# Substitutions in a nanobody against a Brix domain-containing protein

The target was a Brix domain-containing protein from Candidatus Hydrothermarchaeota archaeon.

Target sequence: MIVTTSRKPSQRTRSFCKRFARYIGAEYITRGKLSMKEILDMNSRIIYVTEFKGNPGRITIFDKGKEVLKINIKGVSLEYDKRKGYNRNRR

Starting nanobody, numbered sequentially along the chain: QVQLQESGGGLVQPGGSLRLSCAASGSTISGYDVGWYRQAPGKQREPVAISTASGKGFYAEPVKGRFTISRDNAQNKVYLQMNSLKPEDTAVYYCWLTDEDTDDTSWGQGTQVTVSS

Predicted starting complex, target first:
């Protein structure tokens, strides 16, 4: 099982994806110059994370090249290295 | 700056085997994704295999079960064992390394693999 991202993801998205991959026993692959078609050809199950305003916003799961699940995670609380500023910048 | 040098290409008959090597210098491959891609004349580059930082291998469908990627982090080398070669495997093969912090990809000058009778 592969976890990867949209191109040129933020550090927040990279950190989330690495931790998520570790938790579920998947492999994180740096997106780099790989296309999604190329990544889908390399493994039957792909977890694809796209961003919303520089944060993880959506998780899309592909199985055998077909989308099987989409999860919107916009507005999820940030659990990463900048957590020190988290508690009440507002909203 | 990472520098990558491929070797081990050549002419081989269909059904034959080759082992490609990639020597890295200027940076360690430890902690980075590394891989192989190929480019046949008149075609776009396509990835062949990826070795994740943990050493797990992933393969493009046309080469699954025939090719095996491996890495030696201590010697800073990446390998591609190519078995059951077919004429459609004819290409220049490039080793790559992806910088996790910048998403920049470094690749070498390539080694020619020709599969022909």
């Amino acid at each position: 099982m592969i976890v990867t991202t949209s191109r040129k993801p933020s550090q927040r998205t990279r950190s989330f994806c690495k931790r998520f991959a570790r938790y579920i026993g998947a492999e994180y692959i740096t997106r780099g110059k790989l296309s999604m078609k190329e990544i889908l050809d390399m493994n039957s199950r792909i977890i694809y994370v796209t961003e919303f305003k520089g944060n993880p916003g959506r998780i899309t799961i592909f199985d055998k090249g077909k989308e099987v699940l989409k999860i919107n995670i916009k507005g999820v609380s940030l659990e990463y290295d900048k957590r020190k500023g988290y508690n009440r910048n507002r909203r | 700056q990472v520098q990558l040098q491929e070797s081990g290409g050549g002419l081989v008959q269909p059904g034959g085997s080759l082992r490609l090597s990639c020597a890295a210098s200027g940076s360690t491959i430890s902690g980075y994704d590394v891989g192989w891609y190929r480019q046949a004349p008149g075609k776009q580059r396509e990835p062949v295999a990826i070795s994740t930082a943990s050493g797990k291998g992933f393969y493009a469908e046309p080469v699954k079960g025939r090719f095996t990627i491996s890495r030696d982090n201590a010697q800073n080398k990446v390998y591609l064992q190519m078995n059951s070669l077919k004429p459609e495997d004819t290409a220049v093969y490039y080793c790559w390394l992806t910088d996790e912090d910048t998403d920049d990809t470094s690749w070498g000058q390539g080694t020619q693999v020709t599969v022909s009778s």

All structures and binding effects here were computed rather than measured, and may be mistaken.

## Trial 1: E100S and D103S

In the predictions, E100S with D103S appeared neutral, so the starting design remained the reference, the best design so far. Both CDR3 positions lost their salt bridges, to target K18 and R14 respectively. Binder S100 kept a backbone hydrogen bond to R14 and binder D101 gained one, which may have offset the loss.

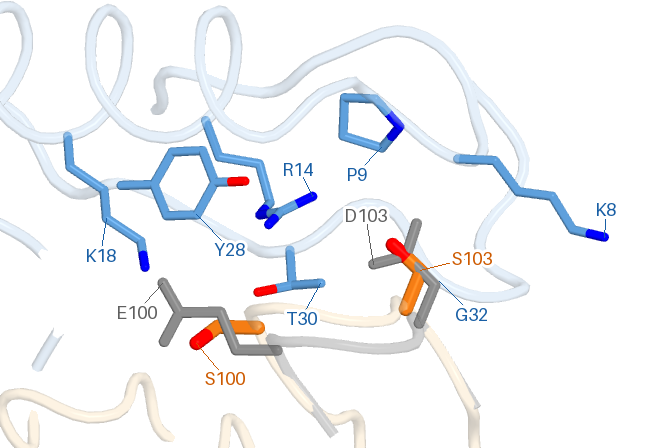
E100S and D103S near target K8, R14 and K18, with old side chains gray, new ones orange and target residues blue. In every panel, a dashed line is a polar contact in that particular model; only those that persist from model to model count as bonds in the text.

## Trial 2: F58W, Y59M and T105W

With F58W, Y59M and T105W, predicted binding worsened greatly. Binder F58 had rested against target I2, E27 and I29, and binder T105 against target K33, while the binder's Y59 made only glancing contact. The variant could not be placed reliably, so crowding by the tryptophans was only a guess.

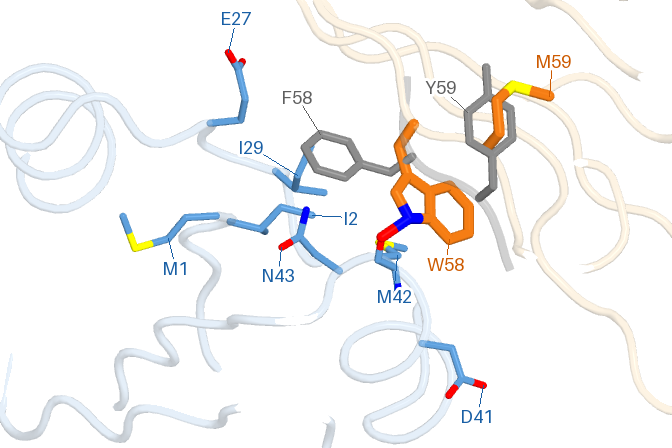
F58W and Y59M near target I2, E27, I29, D41 and M42.

## Trial 3: I50E, S54I and F58I

The I50E, S54I and F58I variant's modelled engagement with the target faded sharply, and no dependable pose emerged. Binder I50 had sat against target I29, L34 and M42, a nonpolar patch probably ill suited to glutamate. The binder also lost the S54 hydroxyl that bonded to target E27, along with its own F58 ring, so no single cause stood out.

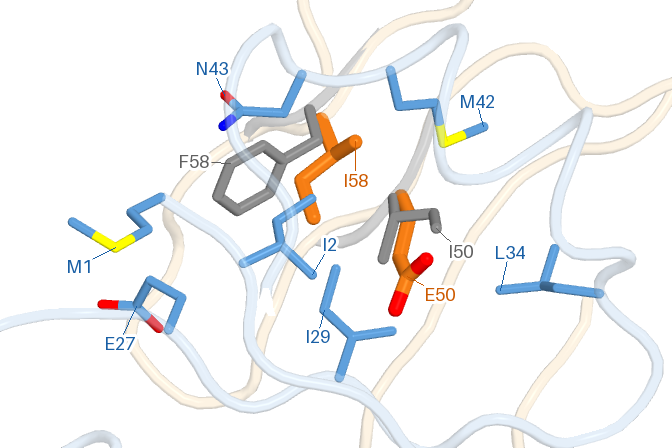
F58I and I50E laid onto the reference's pose, near target I2, I29, L34 and M42.

## Trial 4: T52S and E100D

The predicted effect of T52S and E100D on binding was favorable, and the variant became the reference. In CDR2, S52 kept the hydrogen bond to target E27 and leaned on that residue instead of I29. In CDR3, D100 retained the salt bridge to target K18, added one to R14 and hydrogen-bonded to T30. The shorter acid may have fitted better between these basic residues, though neither substitution was tested alone.

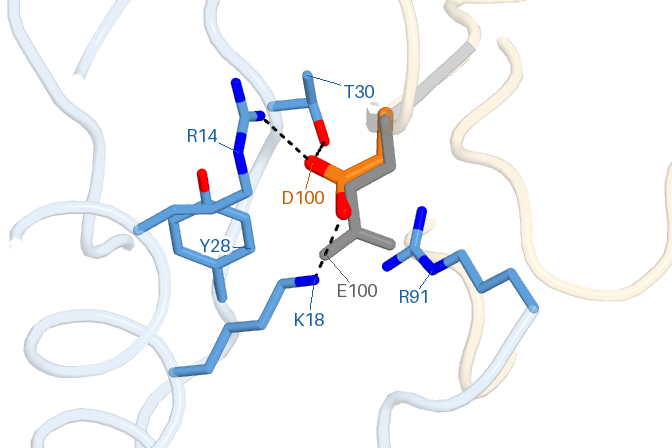
E100D near target R14, K18, Y28 and T30.

## Trial 5: S54T and W96L

The S54T and W96L changes were computed to be neutral for binding and were not kept. Threonine preserved the hydrogen bond to target E27, but leucine lost the tryptophan's contact with target L34. Binder P47 and I50 now reached L34, perhaps compensating.

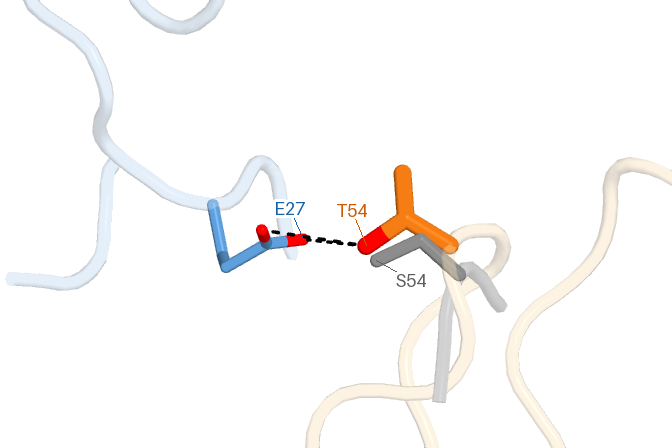
S54T beside target E27.

## Trial 6: T28S and D103Y

The T28S and D103Y variant's predicted affinity rose above that of the reference, which it replaced. Binder Y103 gave up a salt bridge to target R14, but lay against K8, P9, T30 and G32 and hydrogen-bonded to the G32 backbone. This broader contact plausibly explained the gain, since binder position 28 had no consistent contact before or after, but the two effects were not separated.

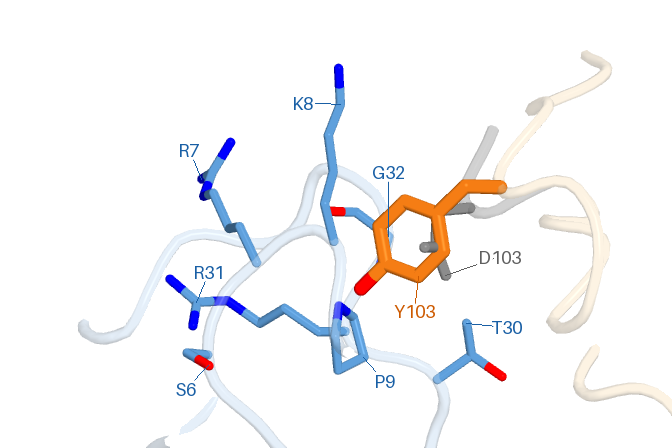
D103Y near target K8, P9, T30 and G32.

## Trial 7: D100A and Y103K

As modelled, D100A with Y103K appeared to compromise binding severely. Alanine surrendered the salt bridges to target R14 and K18 and the hydrogen bonds to Y28 and T30. Binder K103 meanwhile brought a positive charge close to target R14. Removing an acid while adding a base probably left CDR3 poorly matched to this positively charged helix.

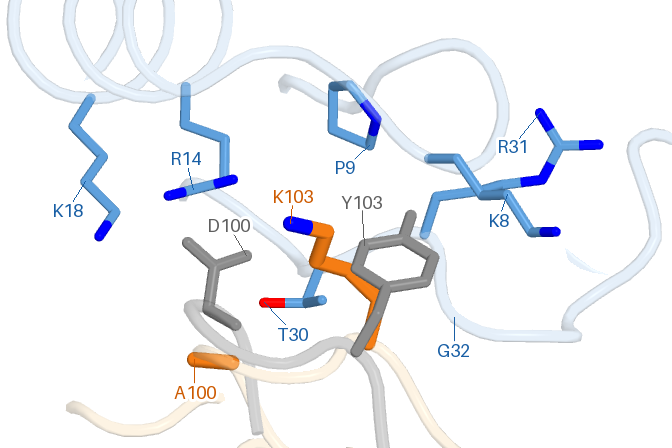
Y103K and D100A near target P9, R14, K18 and T30.

## Trial 8: V34A, D100T and Y103D

With V34A, D100T and Y103D, predicted binding improved, and all three entered the reference. Binder T100 made only a backbone hydrogen bond to target K18, but its neighbors took over the salt bridges: D103 paired with target R14, and D101 with target K18. The loop thus seemed able to supply its negative charge from different positions. Binder residue 34 had no persistent target contact in either form, so any contribution was presumably indirect.

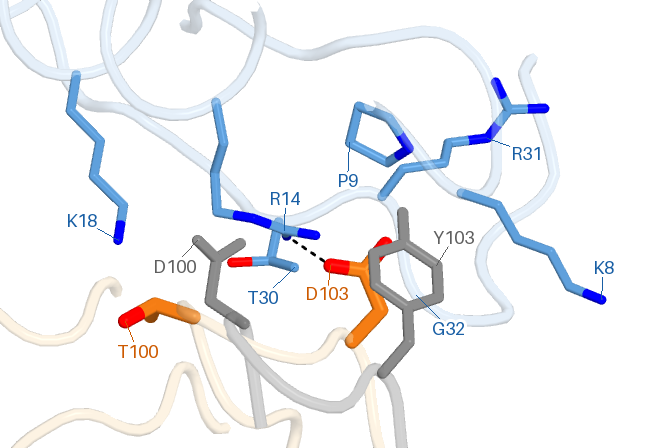
Y103D and D100T near target R14, K18, T30 and G32.

## Trial 9: D33L, I50L and T105S

The D33L, I50L and T105S variant's computed engagement with the target weakened. In CDR1, leucine touched target I29 and T30 but could not reproduce the aspartate's hydrogen bonds to T30. Binder L50 held target M42 but lost I29, and binder S105 no longer reached target K33. Any of these losses could have contributed.

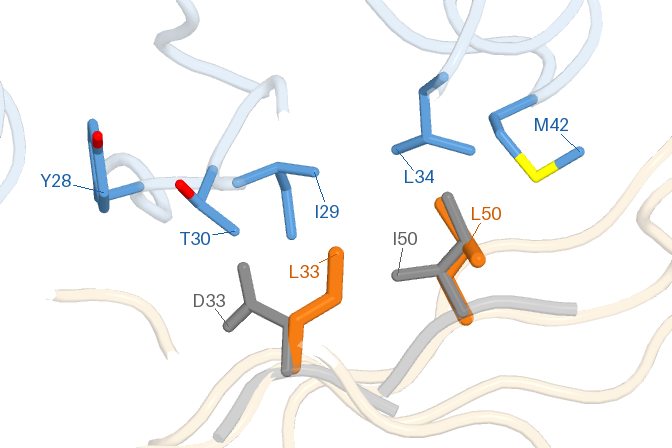
D33L and I50L near target I29, T30 and M42.

## Trial 10: S30T, G31N and S54T

The modelled effect of S30T, G31N and S54T on binding was neutral, leaving the reference unchanged. Neither CDR1 position, 30 or 31, made lasting contact with the target before or after. Binder T54 again bonded to target E27, suggesting that either small hydroxyl side chain could serve.

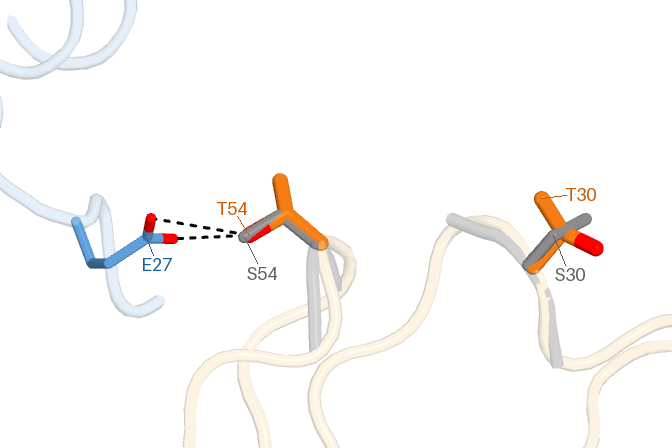
S54T and S30T, shown with target E27.

## Trial 11: D33T, T98S and T100I

The D33T, T98S and T100I changes were predicted to hurt binding. Binder T33 kept the hydrogen bonds to target T30, and binder S98 added one. Isoleucine traded a backbone hydrogen bond to target K18 for packing against K18, Y28 and T30. Elsewhere, binder D103 and T105 lost their packing along the target loop from T30 to K33, which may have outweighed the gains.

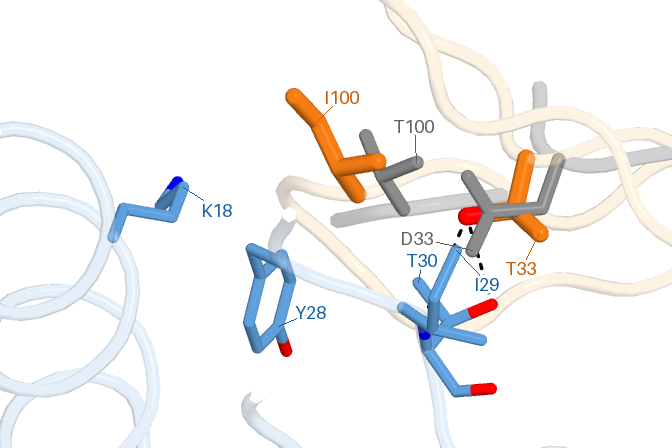
D33T and T100I near target K18, Y28, I29 and T30.

## Trial 12: S54V and T100Y

The S54V and T100Y variant's expected affinity sank below the reference's. Valine resembles the threonine tolerated earlier but lacks its hydroxyl, and the hydrogen bond to target E27 disappeared. Binder Y100 lay against target K18 and Y28 without the backbone bond to K18. The added packing apparently did not repay the lost polar contacts.

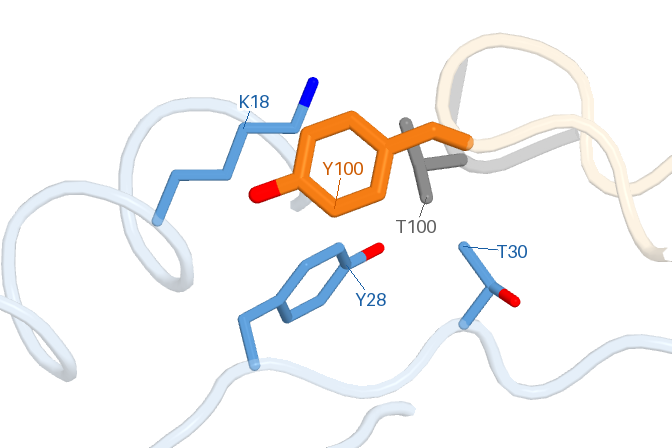
T100Y near target K18, Y28 and T30.

## Trial 13: S52Y and D99K

In the calculations, S52Y with D99K appeared to damage binding badly, and the variant had no trustworthy placement. Binder S52 had fitted against target E27, where tyrosine may have been too large. Binder D99 had only grazed target T30, but reversing its charge could also have made CDR3 less attractive to the basic residues nearby.

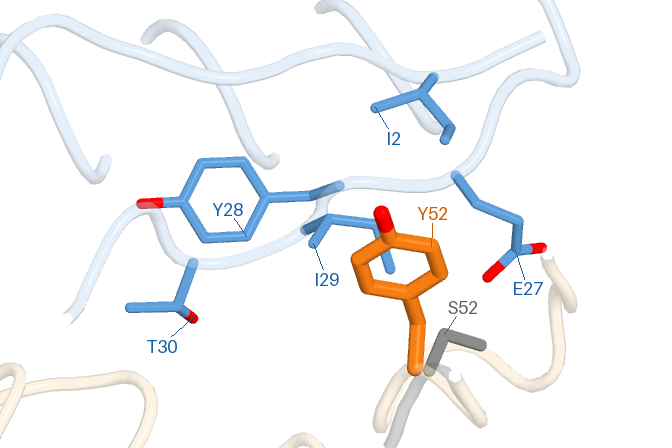
S52Y laid onto the reference's pose, near target E27, Y28 and I29.

## Trial 14: T100Y and D103Y

With T100Y and D103Y, predicted binding fell steeply. Binder Y103 again spread over the target loop around G32 at the cost of the R14 salt bridge, and binder Y100 lost the backbone bond to target K18. In trial 6, D103Y had come while binder D100 still paired with R14. Here neither position held an acid, which, together with the bulk of two tyrosines, may explain the difference.

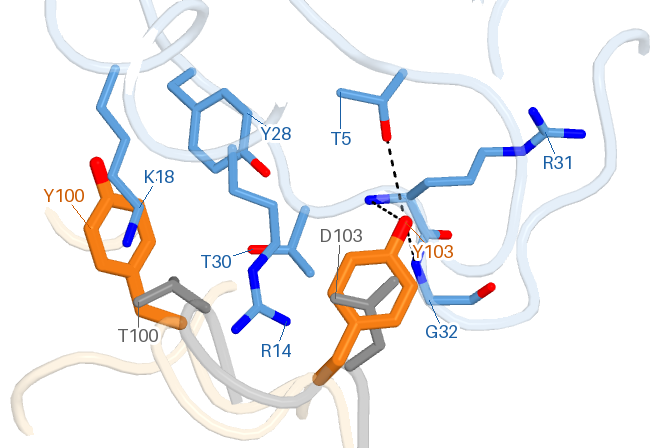
D103Y and T100Y near target R14, K18, Y28 and G32.

## Trial 15: W96I, T98H and T100Y

The W96I, T98H and T100Y variant's modelled engagement dropped far below the reference's. Isoleucine lost the contact with target L34, although histidine touched T30 and G32 and tyrosine kept the backbone bond to K18. Binder D103 and T105 lost their contacts with target G32 and K33. Because losing binder W96 had been tolerated in trial 5, the larger residues at 98 and 100 may have mattered more.

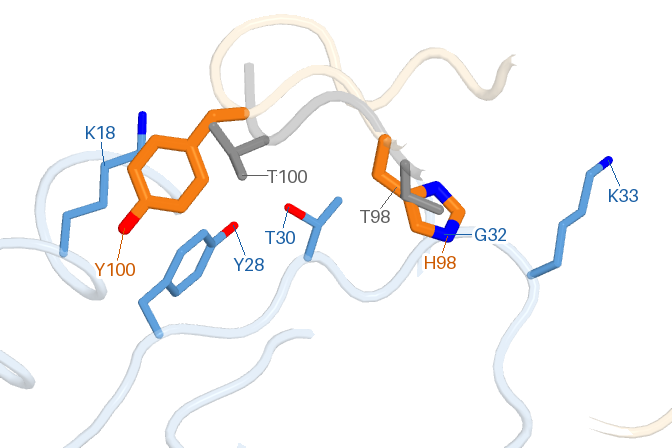
T100Y and T98H near target K18, T30, G32 and K33.

## Trial 16: Y59W and T100A

The computed effect of Y59W and T100A on binding was detrimental. Binder W59 gained packing and a backbone hydrogen bond with target N43, while binder A100 made its backbone bond to target R14 instead of K18. These contacts did not explain the decline.

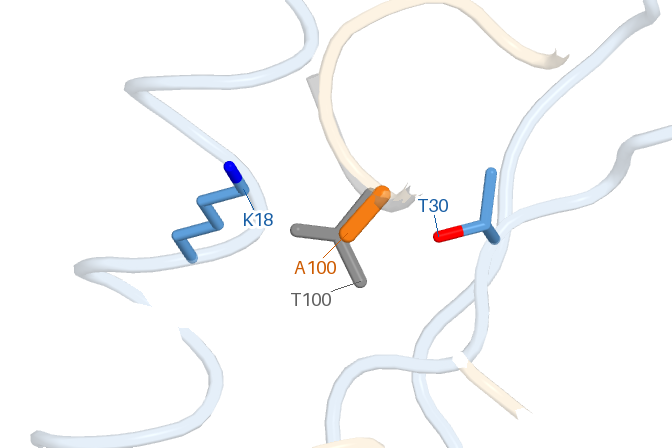
T100A near target K18 and T30.

## Trial 17: F58Y and T100E

The F58Y and T100E changes were predicted to hurt binding greatly. Binder Y58 hydrogen-bonded to the backbone of target M1 but lost contact with I29 and M42, so its hydroxyl may have drawn the ring off that nonpolar patch. Binder E100 made a backbone bond to target R14 and touched Y28, but formed no salt bridge with its added charge.

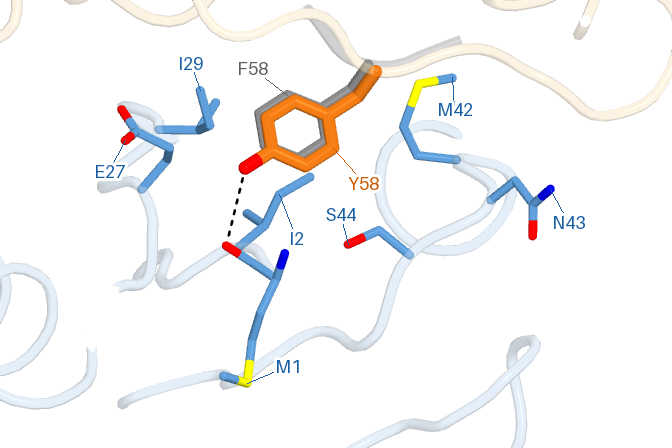
F58Y near target M1, I2, I29, M42 and S44.

## Trial 18: D33R and F58L

The D33R and F58L variant's predicted affinity sank far below the reference's. Arginine bonded to the backbone of target T30 and R31, but brought positive charge toward an already basic loop. Leucine kept target I2 and I29 and reached N43, while losing M1, E27 and M42. Binder I50 also lost target I29, so both charge and poorer packing were plausible causes.

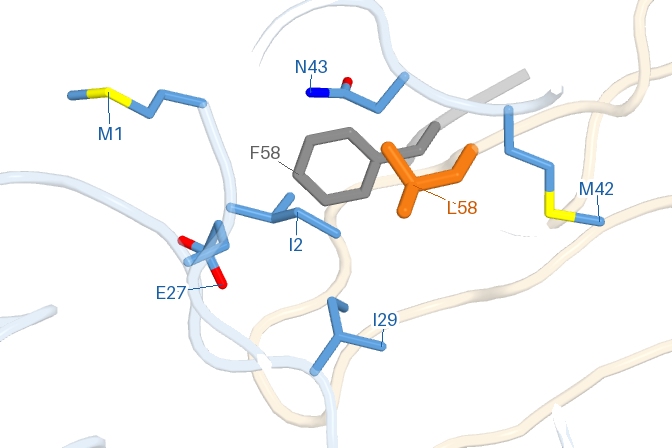
F58L near target M1, I2, E27, I29 and M42.

## Trial 19: D33Q and Y59A

In the predictions, D33Q with Y59A appeared neutral, and the reference stood. Glutamine preserved the hydrogen bond to the backbone of target T30, suggesting that this bond mattered more than a negative charge. Binder A59, like the tyrosine before it, only brushed target D41 and M42.

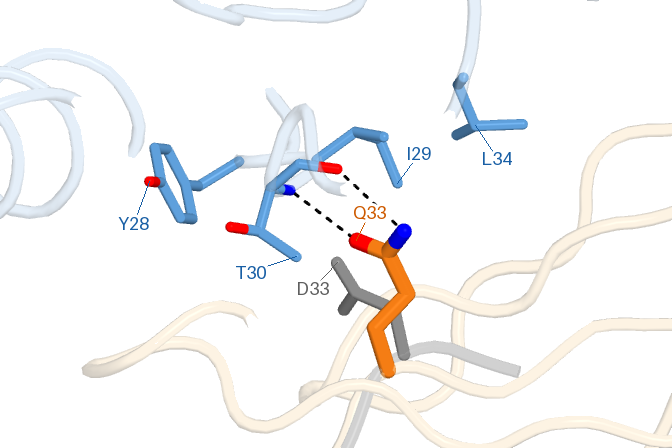
D33Q near target I29, T30 and L34.

## What this target wants from a binder

The best design came from trial 8, and its predicted binding was far better than the starting design's. It carried T28S, V34A, T52S and E100T, with position 103 restored to aspartate.

Final sequence: QVQLQESGGGLVQPGGSLRLSCAASGSSISGYDAGWYRQAPGKQREPVAISSASGKGFYAEPVKGRFTISRDNAQNKVYLQMNSLKPEDTAVYYCWLTDTDTDDTSWGQGTQVTVSS

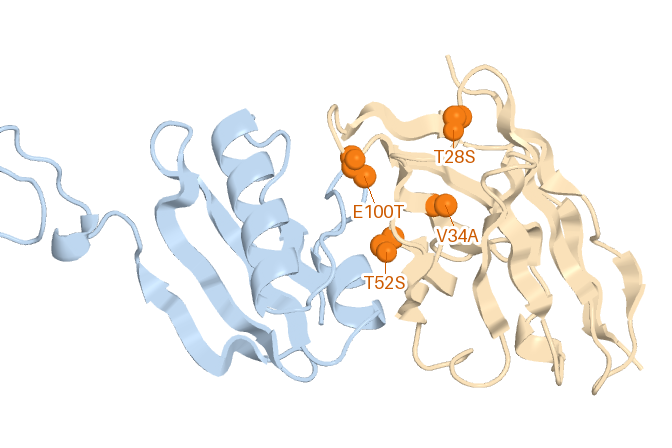
The final complex, with the target pale blue, the binder pale orange and side chains that differ from the start as orange spheres.

Because substitutions always came in groups, the preferences at single positions are inferences. Against the target's nonpolar patch of I2, I29 and M42, the predictions favored isoleucine at binder position 50 and phenylalanine at 58, with framework P47 also covering target M42. Beside target E27, they favored small hydroxyl side chains at binder positions 52 and 54. At binder position 33, aspartate or glutamine supplied a hydrogen bond to the backbone of target T30.

In CDR3, the predictions favored acids placed to pair with target R14 and K18, best achieved by binder D101 and D103 alongside a compact T100. Placement seemed to count for more than total charge, since removing two acids from the starting loop was neutral. Binder W96, T98, T105 and W107 completed the interface along target T30, K33 and L34.

The predictions disfavored variants that put positive charge at binder positions 33, 99 or 103, placed bulky residues at 52, 98 or 100, or removed the hydroxyl at 54. Every variant that replaced binder I50 or F58 was also predicted to bind less well, even when the replacement was chemically similar.